The target is a guanylate kinase-like domain-containing protein from Peptoniphilaceae.

Target sequence: MLFVLLGPSGSGKTTQAKKLAELPHFHKIITATTRPARPSEKDGRDYYFLSDTGYDEKLKRGELLAPTQIHGARYGIPKEDLLALAQSNHRHGVVVLDDRGAKELRALGAIAIALTLPEAERHRRLERRKEKGRFQKEETDFIADDTLSSEGNVEDVFSHLKNCVEKYL

Starting minibinder sequence: MSEEELRRKLRELEREILRKLEEEWEKNPTDNPAEIFAINVNIKDLFSKIFYDILEGNDTPEEMEEFFEMFFDVSFKFLEEQKRKRQ

Backbone model:
């Protein structure tokens, strides 16, 4: 099973994904990036660190899923890693993506879990109020299979996340 | 190519993608998410190559974005319908 965590900055989605990947039979999905490795990071552990040319070749060949760009660095998930995981009945993958990437993987069969923040929810309502005259469906973010609050301490949120994930196992 | 011709080709591909999804579902009926994921990725790869060939390798980022948006919408709706039909 492939699980995708999404949510706003400050939701703790990265921390929750790390904790989830520490469970038995769960594995972190390693993302490819064009940004340089930091001194504490290792290739094949934290990211696959690609050259710009290497990234371009993989993207052109369709070997990256959920490609995105953040502050001039590009990111994507190696397709072969996801397909290898998908061939195992007892292995589960965990990855953090933005809303667009989560939509793409959900459309391919992944399970999307959204973490919410009260402040992000208020902000979304204000944005919807500004655009209510258009009746656009893109205002409704319906890509997640489940949603849980990120309020509370890390361990309480993780307990809820575990219960949520177990529904799909 | 013109915007009108692009839309027509995308709608033709949309029908072909849906037919292929239905065909693969009937051939290998499964509720295993891992098998569903692999099938859908393979169909995405097949039709993205077909669309690239239609554009004769002169694709623009905007054209490829429209194709992927259409593909993901079709694939999502198909999966939602299959979930609704399951017992």
């Amino acid at each position: 099973m492939l699980f995708v965590l999404l949510g706003p900055s400050g939701s703790g989605k990265t921390t929750q994904a790390k904790k989830l990947a520490e469970l038995p039979h769960f594995h972190k999905i390693i993302t490819a990036t064009t940004r340089p490795a930091r001194p504490s990071e290792k290739d094949g552990r934290d990211y696959y660190f690609l050259s710009d040319t290497g990234y371009d070749e993989k993207l052109k060949r369709g070997e990256l899923l959920a490609p995105t760009q953040i502050h001039g660095a590009r990111y994507g998930i190696p397709k072969e890693d996801l397909l290898a995981l998908a061939q195992s009945n007892h292995r589960h993958g965990v990855v953090v993506l933005d809303d667009r990437g989560a939509k793409e993987l959900r459309a391919l069969g992944a399970i999307a879990i959204a973490l919410t923040l009260p402040e992000a929810e208020r902000h979304r309502r204000l944005e919807r109020r500004k655009e209510k005259g258009r009746f656009q469906k893109e205002e409704t973010d319906f890509i997640a299979d489940d949603t849980l609050s990120s309020e509370g301490n890390v361990e309480d949120v993780f307990s809820h996340l575990k219960n949520c994930v177990e529904k799909y196992l | 190519m013109s915007e009108e011709e692009l839309r027509r080709k995308l709608r033709e591909l949309e029908r072909e993608i849906l037919r292929k999804l239905e065909e693969e579902w009937e051939k290998n009926p499964t509720d295993n998410p891992a098998e569903i994921f692999a099938i859908n990725v393979n169909i995405k790869d097949l039709f993205s190559k077909i669309f690239y060939d239609i554009l004769e390798g002169n694709d623009t980022p905007e054209e490829m974005e429209e194709f992927f948006e259409m593909f993901f919408d079709v694939s999502f709706k198909f999966l939602e319908e299959q979930k609704r039909k399951r017992q």

All structures and effects here come from computational prediction, and real binding may differ.

The first variant, F37M/V41M/K83V, is predicted to impair binding. In the starting baseline, binder Phe37 sits among target leucines 2, 65, 82, 105 and 108, binder Val41 meets target Lys79 and Leu83, and binder Lys83 pairs with target Asp145. The variant cannot be placed reliably, but flexible methionines may fit less snugly, and valine cannot form a salt bridge.

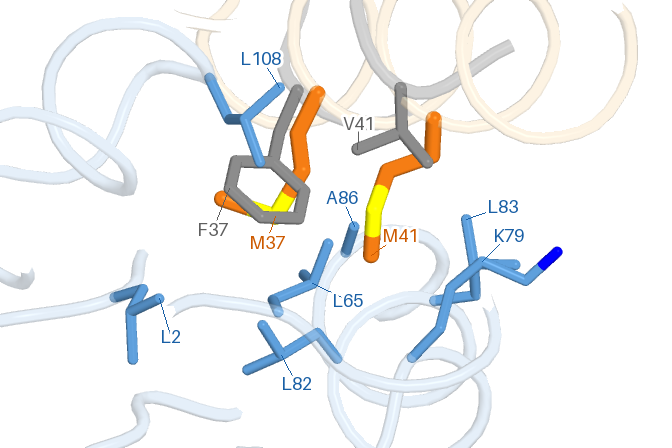
F37M/V41M, with old side chains gray, new ones orange and target residues, including Leu2, Leu82 and Leu83, blue. In every panel, a dashed line is a polar contact in that particular model; only those that persist from model to model count as bonds in the text.

K44S/E65D comes out behind in the prediction. Binder Lys44 only grazes target Leu65, while binder Glu65 forms a salt bridge with target Arg100. A shorter aspartate might not reach, though there is no dependable pose to check.

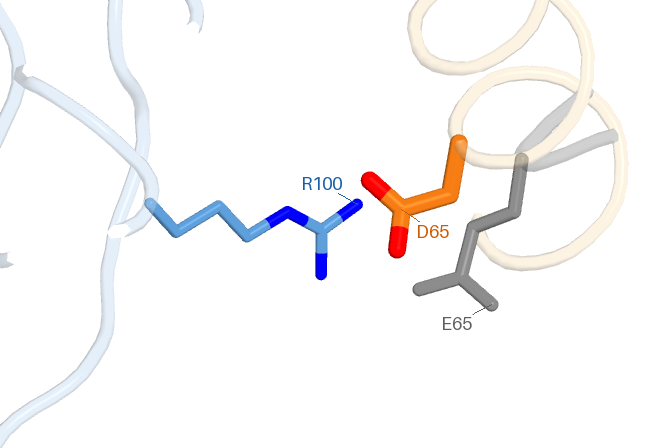
E65D overlaid on the baseline pose, beside target Arg100.

A34Y/F76Y is expected to hurt binding. Binder Ala34 rests on target Ala86, and binder Phe76 on target Arg106 and Ala107. The variant's position is uncertain, so neither the added ring nor the added hydroxyl can be singled out.

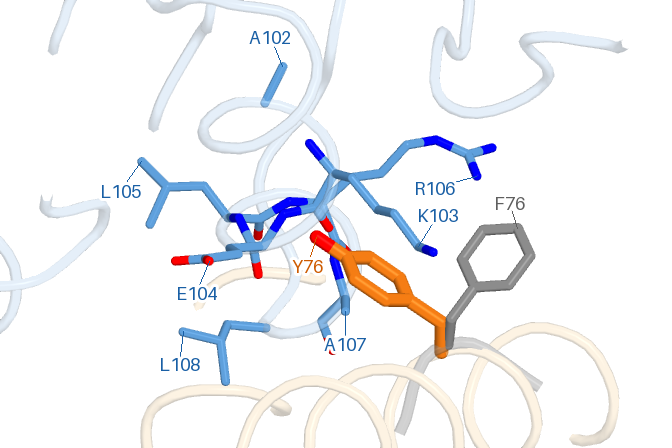
F76Y overlaid on the baseline pose, near target Arg106 and Ala107.

A34R/K44Y brings a large predicted gain and becomes the baseline. Where alanine met only target Ala86, binder Arg34 lies against target Met1 and Asn89 and hydrogen-bonds to His92 and the backbone of Ser88 and Arg91. Its length and multiple donors seem suited to this loop and strand. Binder Tyr44 replaces a glancing contact with packing against target Leu65 and Lys79 and a hydrogen bond to the Gly62 backbone. The binder shifts, bringing its Phe37 off target Leu65 and onto Leu85 and Ala86. Either change, or both, may account for the gain.

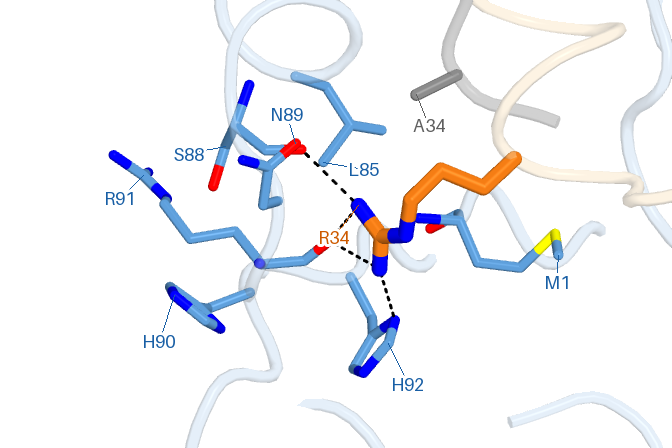
A34R with target Met1, Ser88, Asn89, Arg91 and His92.

With A38S/F76E, predicted binding stays about level, and the baseline is kept. Binder Ala38 rests on target Ala86, which serine only brushes. Binder position 76 has little contact near target Ala107 as either phenylalanine or glutamate, which may explain its tolerance.

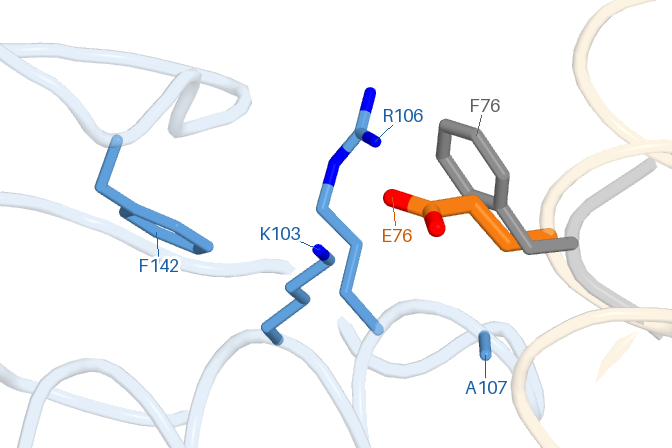
F76E near target Lys103, Arg106 and Ala107.

P33V/S48N/F72Q falls far behind in the prediction. Binder Pro33 lies against target Met1 and Ile111, binder Ser48 hydrogen-bonds to target Lys79, and binder Phe72 covers target Leu65, Glu104 and Leu108. Polar glutamine plausibly suits those leucines poorly, but with three changes and no trustworthy pose, the cause remains open.

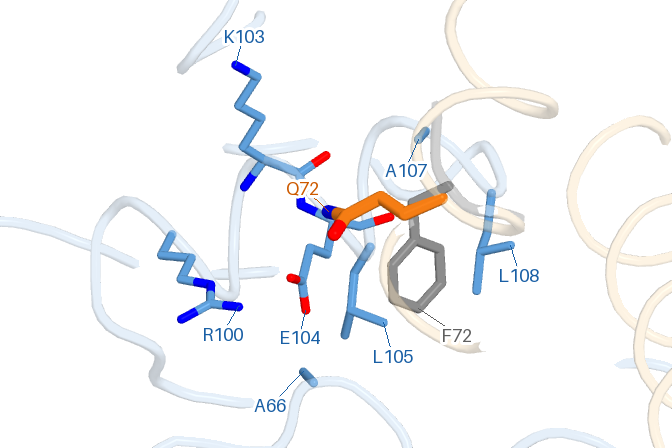
F72Q overlaid on the baseline pose, near target Glu104 and Leu108.

For R34D/Y52D, the result is a predicted loss. Binder Asp34 contacts only target Met1, giving up arginine's hydrogen bonds around the loop. Binder Tyr52 lay along target Lys60 and Arg61, whereas aspartate scarcely reaches Arg61, so opposite charge seems a poor substitute for packing. A salt bridge from binder Glu69 to target Arg100 also disappears.

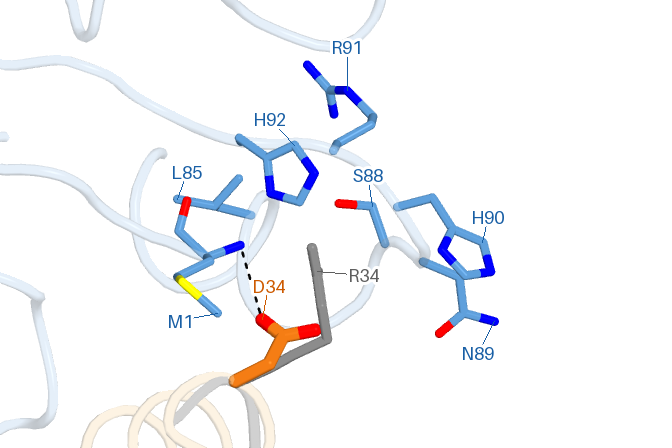
R34D with target Met1, Ser88, Asn89 and His92.

F37H/S75D is expected to hurt binding badly. Binder Phe37 occupies a hydrophobic patch that includes target Leu2, Leu82, Leu85 and Leu108, while binder Ser75 hardly meets target Ala107. Putting polar histidine in that patch is the likelier cause, although no reliable complex emerges.

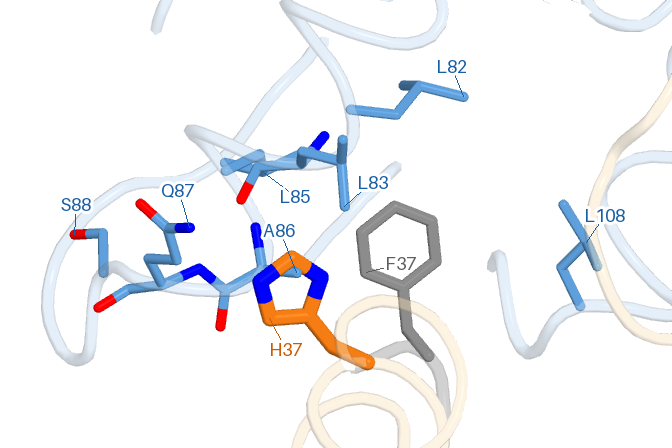
F37H overlaid on the baseline pose, among target Leu82, Leu85 and Ala86.

D59V/F72L is predicted to improve binding and is carried forward. Binder Val59 touches target Lys60 less than aspartate did. Binder Leu72 keeps target Glu104 and Leu108 but leaves Leu65, which binder Phe68 now covers, and binder Arg34 adds a hydrogen bond to the backbone of target Asn89. These rearrangements do not clearly explain the gain.

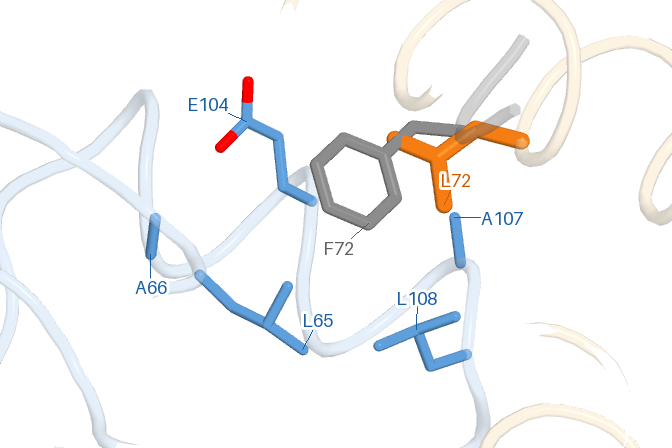
F72L near target Leu65, Glu104 and Leu108.

N40L/E65L comes out behind this baseline in the prediction. Binder Leu40 still meets target Leu108 but lacks asparagine's hydrogen bond to its backbone. At binder position 65, leucine lies against target Leu59 and Pro67 as glutamate did. Binder Glu69 loses its salt bridge with target Arg100, so fewer polar contacts may contribute.

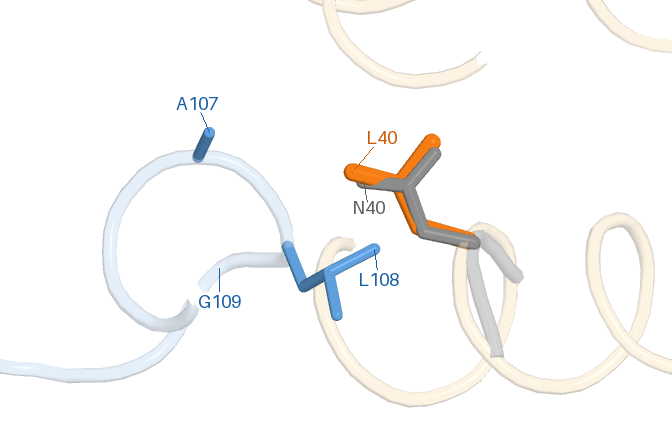
N40L beside target Ala107, Leu108 and Gly109.

D45E/V59A gives a predicted loss. Binder Glu45 retains the salt bridge to target Lys79 and contact with Leu83, but no longer packs along the lysine. Binder position 59 stays marginal. Indirect effects may matter: binder Arg34 loses its bond to target Asn89, and binder Glu69 approaches the similarly charged target Glu104.

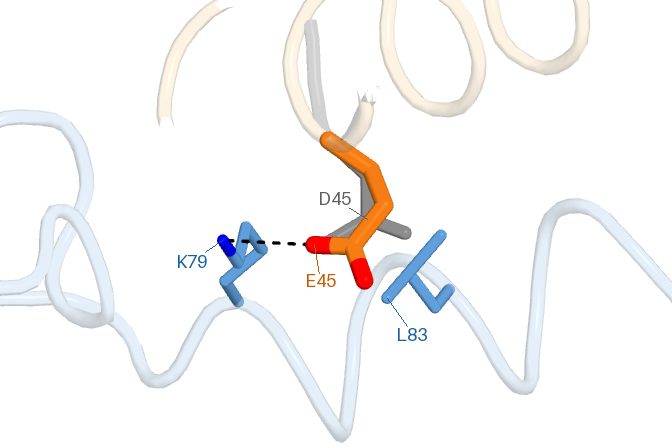
D45E with target Lys79 and Leu83.

D45G/S48L/M64I is predicted to impair binding severely. Binder Gly45 and Leu48 cannot supply the salt bridge and hydrogen bond that held target Lys79. Binder Met64 lay across target Lys60, Arg61 and Gly62, while isoleucine finds no consistent contact. The pose shifts, perhaps because several anchors go at once.

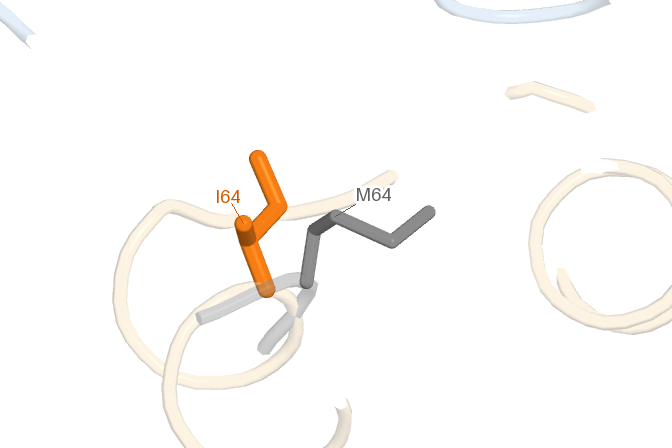
M64I, with the baseline binder overlaid on the variant's pose.

A large predicted loss follows R34D/N40F/E65I. Aspartate lacks the donors that binder Arg34 offers the target loop around Ser88. Phenylalanine cannot reproduce binder Asn40's hydrogen bond to target Leu108, and binder Ile65 removes a charge beside target Leu59 and Pro67. Without a credible pose, the new contacts are unknown.

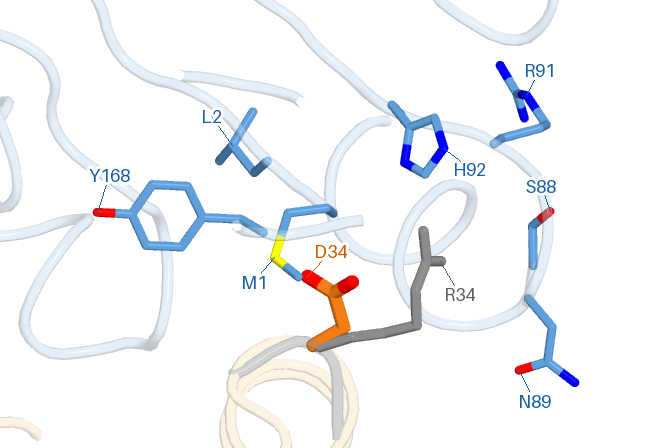
R34D overlaid on the baseline pose, near target Met1, Asn89 and His92.

I36K/D45S is expected to hurt binding. Binder Lys36 makes fuller contact with target Leu108 and Gly109 than isoleucine did. However, binder Ser45 offers target Lys79 a hydrogen bond in place of a salt bridge, and binder Ser48 loses its own bond there. That lysine probably prefers a charged partner.

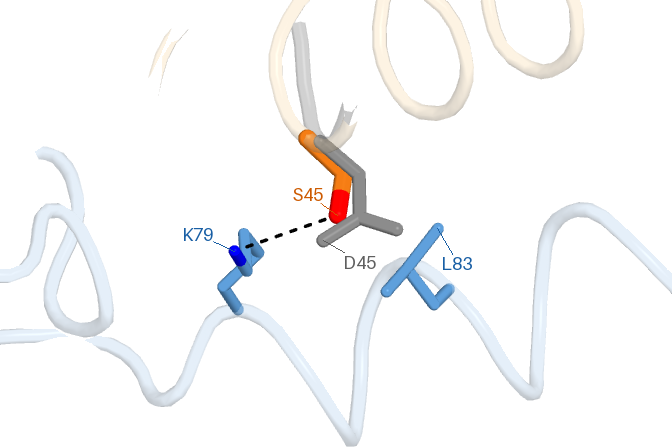
D45S with target Lys79 and Leu83.

In the prediction, M64R/E65D comes out behind. Binder Arg64 leaves methionine's site on target Lys60 to Gly62 for target Leu59, Pro67 and the Leu64 backbone. Binder Asp65 makes no lasting contact, binder Pro61 lifts off the target, and binder Glu69 parts from target Arg100. Arginine's new contacts apparently do not compensate.

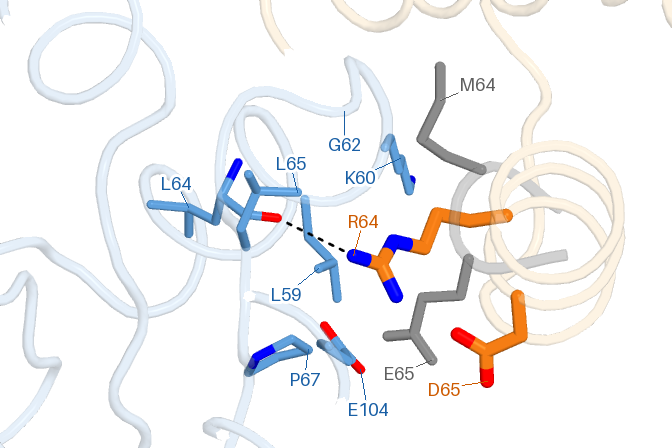
M64R/E65D near target Leu59, Lys60, Leu64 and Pro67.

M64L/L72V leaves predicted binding essentially unchanged and is not kept. Binder Leu64 covers nearly the same stretch as methionine, exchanging target Arg61 for Leu59. Binder Val72 loses target Glu104 but holds Leu108. Both sites seem to accept some variation in hydrophobic shape.

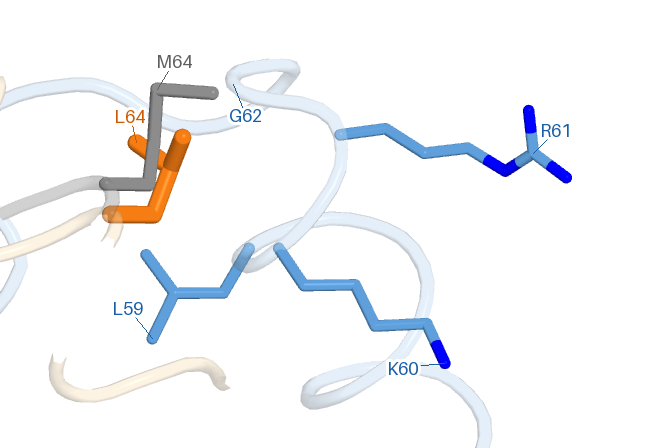
M64L beside target Leu59, Lys60, Arg61 and Gly62.

N40M/F68R/L72F is expected to help binding and becomes the baseline. Binder Met40 rests on target Leu108 without asparagine's hydrogen bond, so that bond appears dispensable. Binder Arg68 meets target Pro67 and forms a salt bridge with Glu104, leaving target Leu65 to the restored binder Phe72, which also reaches target Ala107. Binder Glu65 pairs with target Arg100 again. The best residue at binder position 72 may depend on its neighbor at 68, though no change is isolated here.

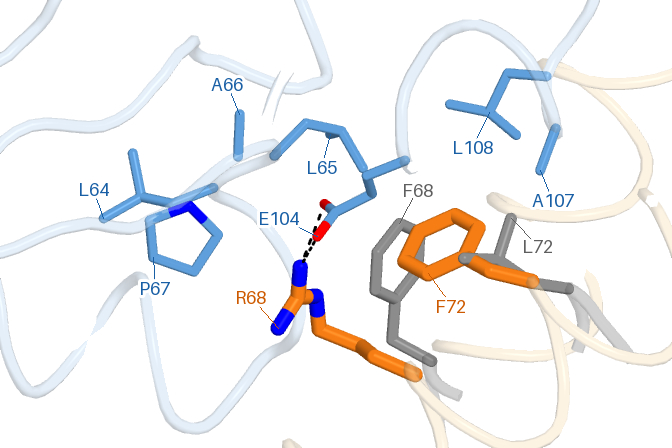
F68R/L72F with target Leu65, Pro67, Glu104 and Leu108.

This variant is the best overall and comes out far ahead of the start in the prediction, with a confidently modelled interface. Its net changes are A34R/N40M/K44Y/D59V/F68R.

Final sequence: MSEEELRRKLRELEREILRKLEEEWEKNPTDNPREIFAIMVNIYDLFSKIFYDILEGNVTPEEMEEFREMFFDVSFKFLEEQKRKRQ

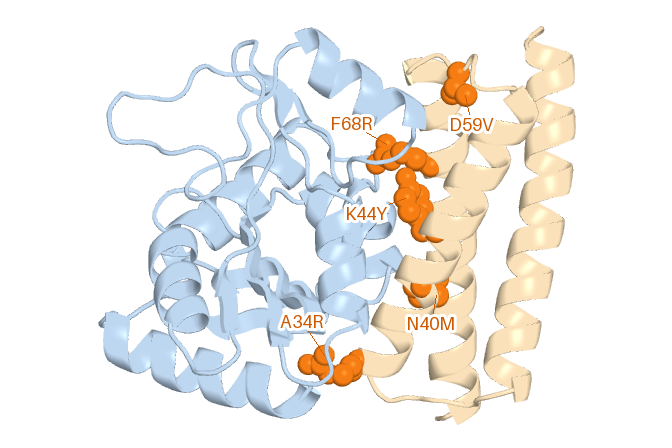
The final complex, with the target pale blue, the binder pale orange and side chains that differ from the start as orange spheres.

The predictions favor a hydrophobic center on the binder's second and third helices: Phe37 in the target's leucine patch, Tyr44 over target Leu65 and Lys79, methionine or leucine at 64, and a nonpolar residue at 72 against target Leu108. Around it, they favor binder Arg34 bonding to the target's Ser88 to His92 stretch, binder Asp45 and Ser48 holding target Lys79, binder Glu65 and Glu69 facing target Arg100, and binder Arg68 facing target Glu104.

They disfavor polar residues at binder positions 37 and 72, aspartate at 34 or 65, and loss of the charge at 45. Because every variant combines changes, each single-position preference remains an inference.